The target was a PIN domain-containing protein from Actinomycetes.

Target sequence: MTFGAVLDANVLVPVALADTLLGAAEAGLFRPLWSGRILAEVRSAVLRVRPELAPARVDARLHAMNAAFEDALVTGWEPLVDGIVLGDDPDDRHVVATALRGGAEAVVTSNLSDFPEPAMTGLGLHAVSADDFLLDLADLDSDAMLAVVRRQAAVKTRPPLTVGDVLAALARAGVPRFAAHVRAIVV

Starting minibinder sequence: MYEKLKEKYKKALERVKNSGKPTSSSIVHLRMFQDKLKKELIKELGGSEEKMKELEELFAEVDELE

Co-folded model of the target and the binder:
């Protein structure tokens, strides 16, 4: 069974970061997992940041994600929520419930403080930053991750993007160490 | 390639074991490494049951870190 990781909504909101993570999943480097509630949080956050976007356009992207990763959508997590203790803020218990129900080993997030280490290890889970996660993937398969980033740039035609443009967007999206690592390889 | 990758994993595991307090990132890295090793065993050696059992015993050492 491929290593499974739940993608927290905040790593799916920046398009450049989401595309890199999903490109790595498409390449077979890990199994992505999410829930309907995670996707609803992505939808809400995208429309808040970019209120000019038509909601139908955001919905189409989320539908495409589910279509591309048919096994990523975790259902039946809701009954687990009440048994989860994450410290003072219960708002992210649904992410942990998704990980438990989906058999994930990790939660990938931009905000590790949402997932206190004692609570996570007590459940047999680990929260990791997107930056660390992508660096770990690059350490295991540098050629695959380089190919992911190159393909990500190549599929853009209006406007065309360079690899450098993608790496700059990734740095802004919260994975500056990964972006710097790939930039050093491409040179 | 499998045998070289297995030796690299053993070194990574020993480094984490000797570091005192394993971090979540280091545990996740070892788990992803385990996944890659299993895939390589299947690809190069046909997923020998004997070698897979040997590998799973090696992987169990990470459970002691958690």

Nothing here was measured: all structures and effects on binding were predicted by computation.

Engineered into the starting design, the mutation S to H at position 24 greatly loosened predicted binding. In the binder's second helix, S24 had hydrogen-bonded to and rested against H126, on a target strand. With histidine, no reliable binding arrangement emerged, perhaps because the ring needed more room than the site offered.

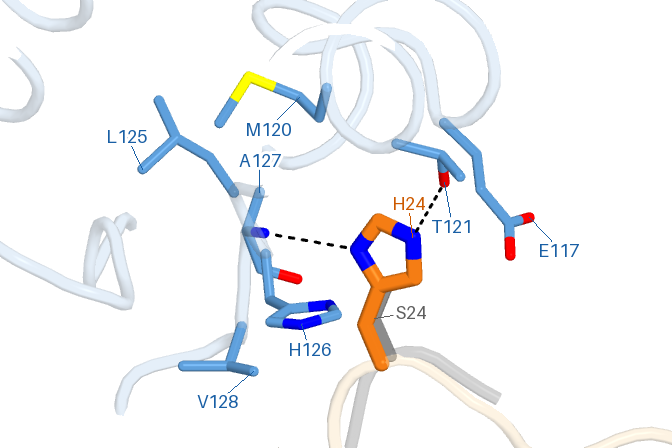
S to H at position 24 near target E117, H126 and A127, with the old side chain gray, the new one orange and target residues blue. These views use one predicted model apiece and draw its polar contacts as dashes; the description keeps to bonds found in a majority of the models.

The next candidate combined M to Q at position 32, F to Y at position 33 and K to M at position 36, and strongly destabilized the modelled complex. Binder M32 had lain against target F3, F133, D136, L137 and L140, while binder F33 and K36 both touched L140. The candidate could not be placed with confidence. A polar amide may have suited that largely hydrophobic patch poorly, but the three mutations could not be judged separately.

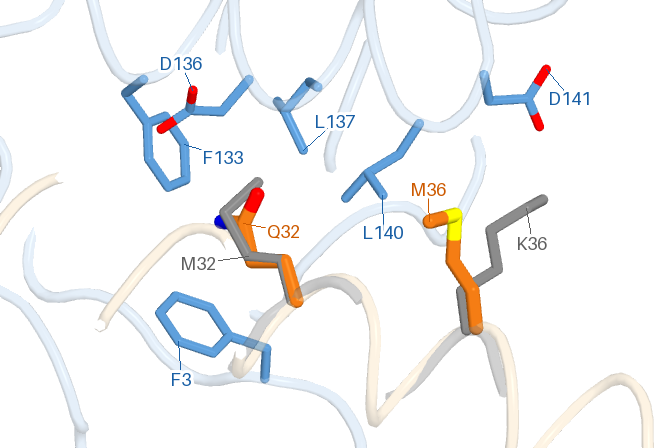
M to Q at position 32 and K to M at position 36, overlaid on the earlier pose near target F3, F133, L137 and L140.

With S to K at position 24, the binder was predicted to bind much less readily. Serine's hydrogen bond to target H126 gave way to an uncertain pose. Like histidine, the long, charged lysine seemed a poor substitute for a small hydroxyl.

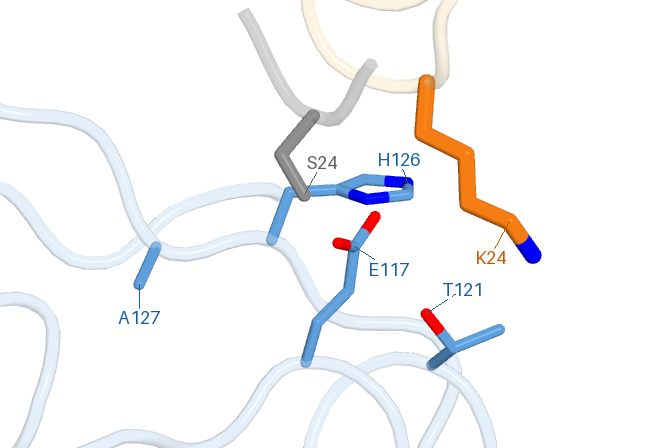
S to K at position 24, beside target E117, T121, H126 and A127.

Introduced together, S to T at position 24, V to L at position 28 and F to Y at position 33 sharply loosened predicted binding. The original residues had touched target H126 (from S24), F3, H126 and V128 (from V28), and L140 (from F33). No dependable pose remained. Each replacement added bulk, so crowding was plausible, though its source was unresolved.

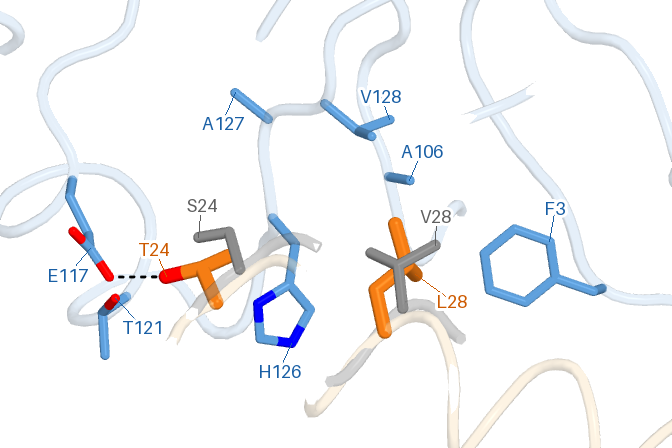
S to T at position 24 and V to L at position 28, near target F3, H126 and V128.

The combination of F to M at position 33, D to L at position 35 and K to R at position 36 destabilized the computed complex. Binder M33 only grazed target L140, where phenylalanine had packed, and binder L35 kept aspartate's contact with target F3 but lost T2. Binder R36 stayed against L140 and added a salt bridge to target D141, which apparently did not make up for the thinner packing.

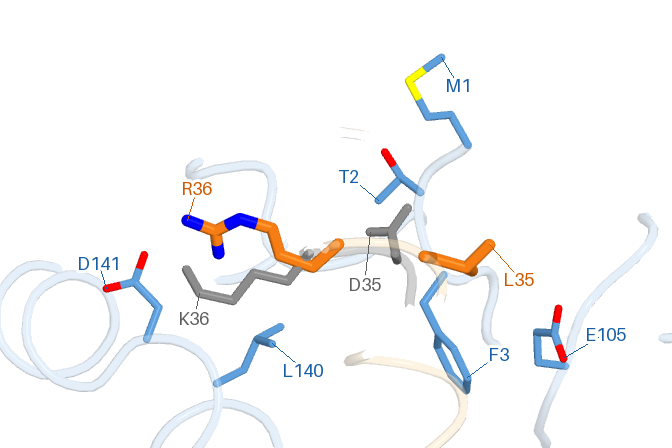
D to L at position 35 and K to R at position 36, near target T2, F3, L140 and D141.

Carrying M to Y at position 32, the binder was expected to bind far less readily. Flexible methionine had fitted among target F3, F133, L137 and L140, whereas tyrosine yielded no trustworthy pose. The patch probably could not accommodate a large, rigid ring with a polar tip.

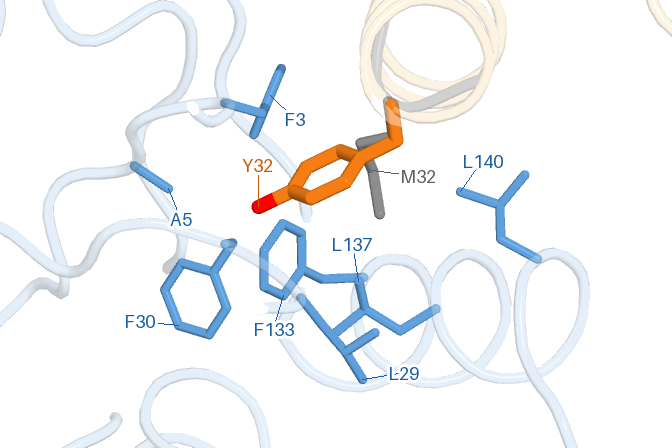
M to Y at position 32, overlaid on the earlier pose among target F3, F133, L137 and L140.

The mutation S to N at position 24 loosened predicted binding. Asparagine kept serine's hydrogen bond to target H126, added others to E117 and the A127 backbone, and packed against E117 and H126. These richer contacts did not explain the loss. Every replacement tried here was larger than serine, which suggested a tight site. The starting sequence remained the working design.

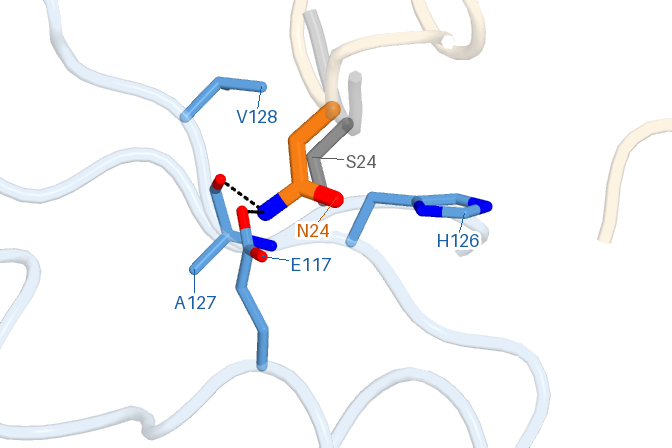
S to N at position 24, beside target E117, H126 and A127.

Together, D to H at position 35, K to E at position 39 and E to Q at position 66 greatly stabilized the modelled complex. Binder H35 retained aspartate's packing on target T2 and F3, added packing on E105, and hydrogen-bonded to E105 and the M1 backbone. Binder E39 traded lysine's hydrogen bond to the target G28 backbone for bonds to the side chain and backbone of T2. At the binder's C terminus, Q66 kept the hydrogen bond to target H126.

Removing an acid near target E105 may have relieved repulsion, and the new bonds may have secured the target's N-terminal loop, though no mutation could be credited alone. All three passed into the working design.

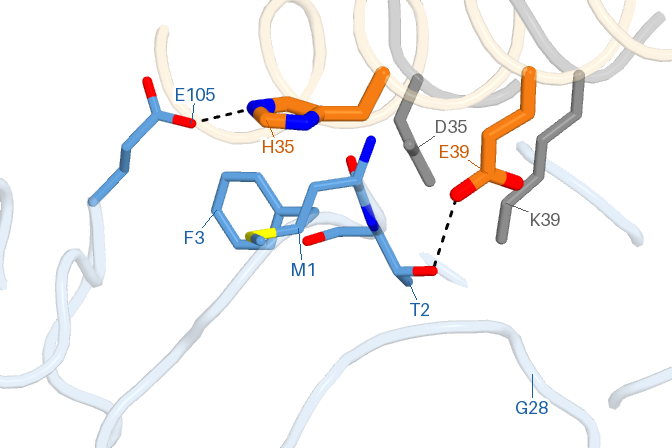
D to H at position 35 and K to E at position 39, near target M1, T2, F3, G28 and E105.

Given K to M at position 8, I to D at position 27 and R to H at position 31, the binder was predicted to bind less readily than the working design. In the first helix, K8 had hydrogen-bonded to the target D139 backbone, whereas methionine merely brushed D139 and L140. Binder D27 still touched target H126, and binder H31 kept the F3 contact while gaining a hydrogen bond to target E105. Binder Q66, however, lost its bond to H126. The missing bonds, or a charge in place of hydrophobic isoleucine, may have outweighed the gain.

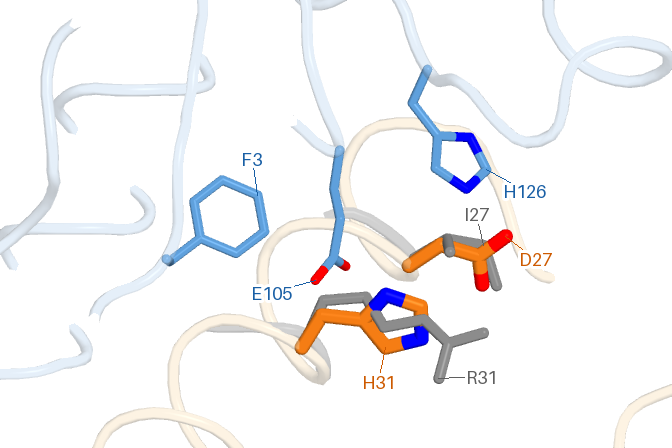
I to D at position 27 and R to H at position 31, near target F3, E105 and H126.

Built into the working design, S to L at position 25, H to I at position 35 and Q to H at position 66 severely loosened predicted binding. Binder L25 still met target D132 but lacked serine's hydrogen bond to D136. Binder I35 kept histidine's packing without its bonds to target M1 and E105, and binder H66 made no lasting contact. Binder E39 also lost its bond to the target T2 backbone. Although binder K8 gained a salt bridge to target D139, stripping polar partners from this acidic surface seemed costly.

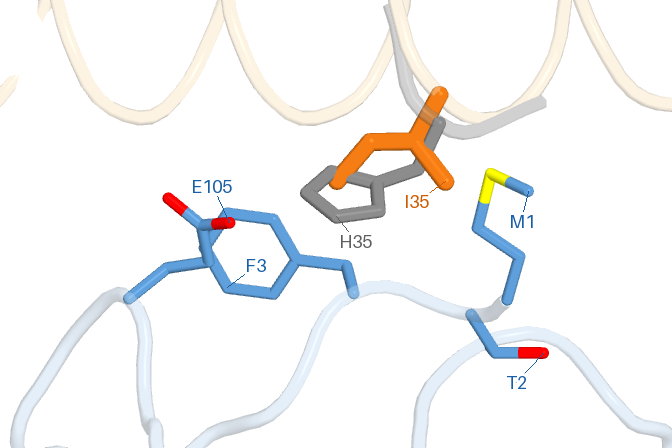
H to I at position 35, beside target M1, T2, F3 and E105.

The candidate with R to Q at position 31, E to A at position 39 and Q to N at position 66 destabilized the computed complex. Binder Q31 touched target E105 as well as F3, and binder N66 preserved the bond to target H126. Alanine could not replace glutamate's hydrogen bonds to target T2. That was a likely cause, although removing arginine's charge may also have mattered.

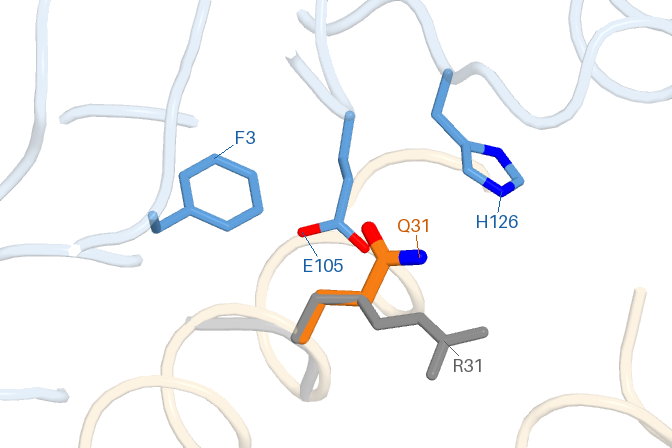
R to Q at position 31, near target F3, E105 and H126.

With I to Y at position 27, H to N at position 29 and M to H at position 32, the binder was expected to bind less readily. Binder Y27 stayed against target H126, and binder N29 kept the hydrogen bond to target D139 but no longer packed on it. Binder H32 touched target F3, F133 and L137 but lost methionine's contact with D136, and binder Q66 again let go of H126. A polar ring in the hydrophobic patch was one possible liability among these changes.

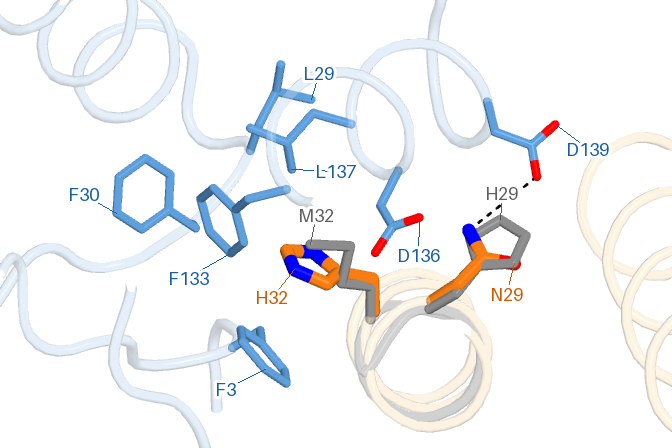
H to N at position 29 and M to H at position 32, near target F3, F133, D136, L137 and D139.

On its own, M to I at position 32 tightened predicted binding. In the working design, methionine had touched target F3, F133, D136 and L137. Isoleucine exchanged the acidic D136 for L140, making its partners wholly hydrophobic. Elsewhere, binder K8 gained a salt bridge and binder F33 gained packing with target D139, binder H29 stopped packing on D139, and binder S25 moved its hydrogen bond from target D136 to D132. A compact, branched, nonpolar side chain seemingly fitted better than methionine, glutamine, tyrosine or histidine. This candidate became the working design.

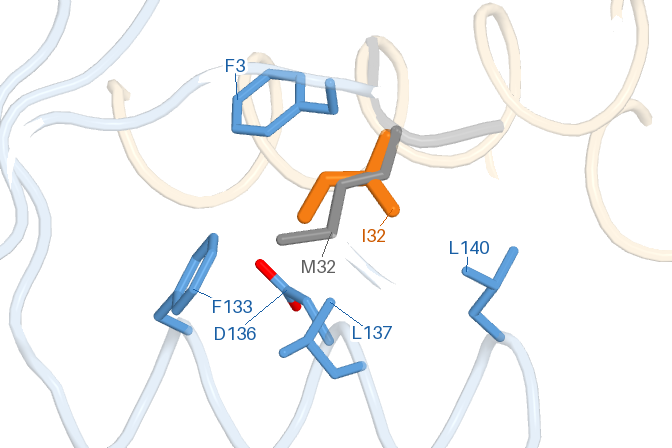
M to I at position 32, among target F3, F133, D136, L137 and L140.

The mutation L to I at position 5 left the modelled complex essentially as stable as before. Both side chains, in the binder's first helix, only skimmed target L140. Binder I32 lost its L140 contact without evident cost, so that contact alone probably did not explain the preceding gain. L5 was kept.

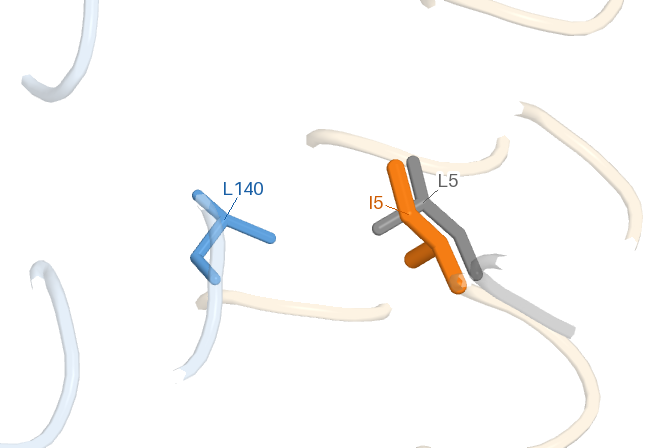
L to I at position 5, near target L140.

Bearing H to K at position 29, the binder was predicted to bind about as before. Lysine kept the packing on target D136, added packing on D139, and turned histidine's hydrogen bond to D139 into a salt bridge. The cost of desolvating the charges may have offset their attraction. H29 was retained.

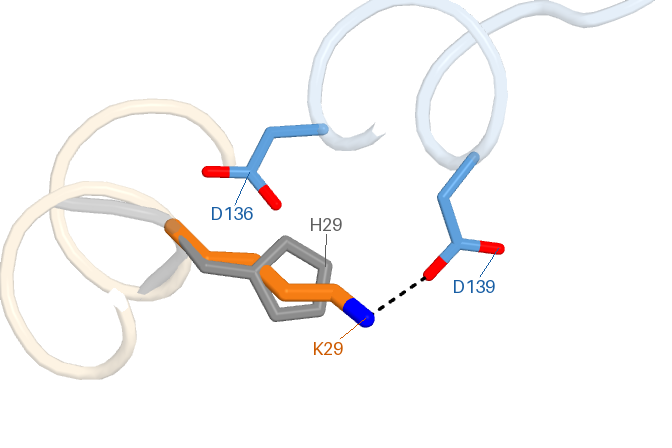
H to K at position 29, beside target D136 and D139.

Engineered into the working design, S to M at position 26 roughly preserved predicted binding. Neither side chain made sustained contact with the target, so the added hydrophobic surface apparently had nothing to meet. The mutation was not adopted.

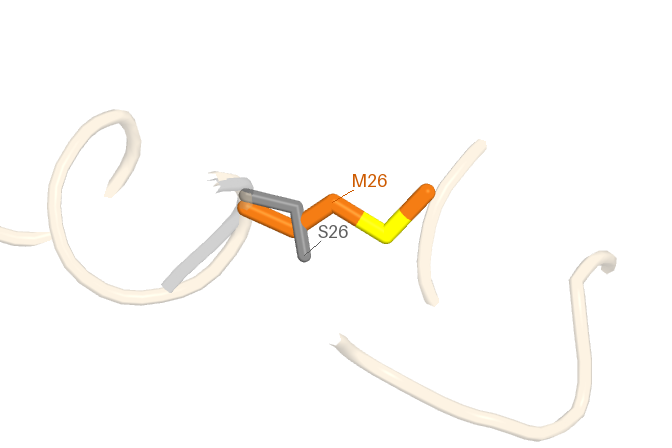
S to M at position 26, with no target residue close enough to be drawn.

The best design overall carried M to I at position 32, D to H at position 35, K to E at position 39 and E to Q at position 66. Its interface was modelled confidently, and its predicted binding was far better than that of the starting design.

Final sequence: MYEKLKEKYKKALERVKNSGKPTSSSIVHLRIFQHKLKEELIKELGGSEEKMKELEELFAEVDELQ

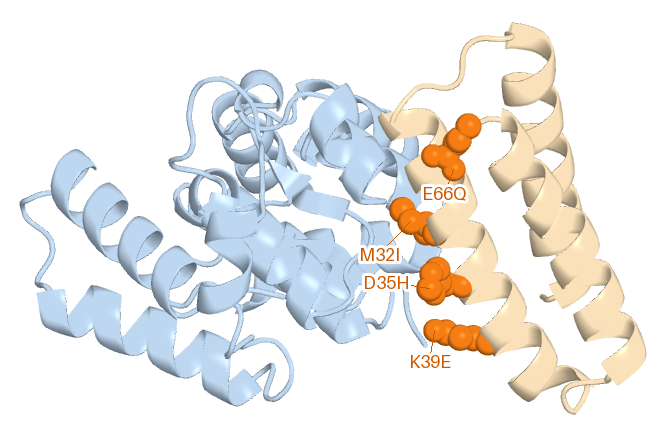
The final complex, with the target pale blue, the binder pale orange and the side chains that differ from the start as orange spheres.

The predictions favored a hydrophobic core with polar edges, presented mainly by the binder's second helix. Isoleucine at position 32 suited target F3, F133, L137 and L140, flanked by binder V28 against F3, H126 and V128 and binder F33 against L140. At one edge, small S24 was the preferred partner for target H126, which binder I27 and Q66 also contacted. At the other, binder H35 and E39, favored as a set with Q66, supplied hydrogen bonds to target M1, T2 and E105. The acidic target helix bearing D132, D136 and D139 was met by polar or basic side chains: binder S25, K8, and either histidine or lysine at position 29.

The predictions argued against enlarging position 24 or placing an aromatic or polar residue at 32. Less certainly, since those mutations came in groups, they disfavored removing hydrogen-bonding side chains at 8, 25, 35 and 39. The swaps at positions 5 and 26 made little difference, and an extra hydrogen bond or salt bridge did not by itself ensure better predicted binding.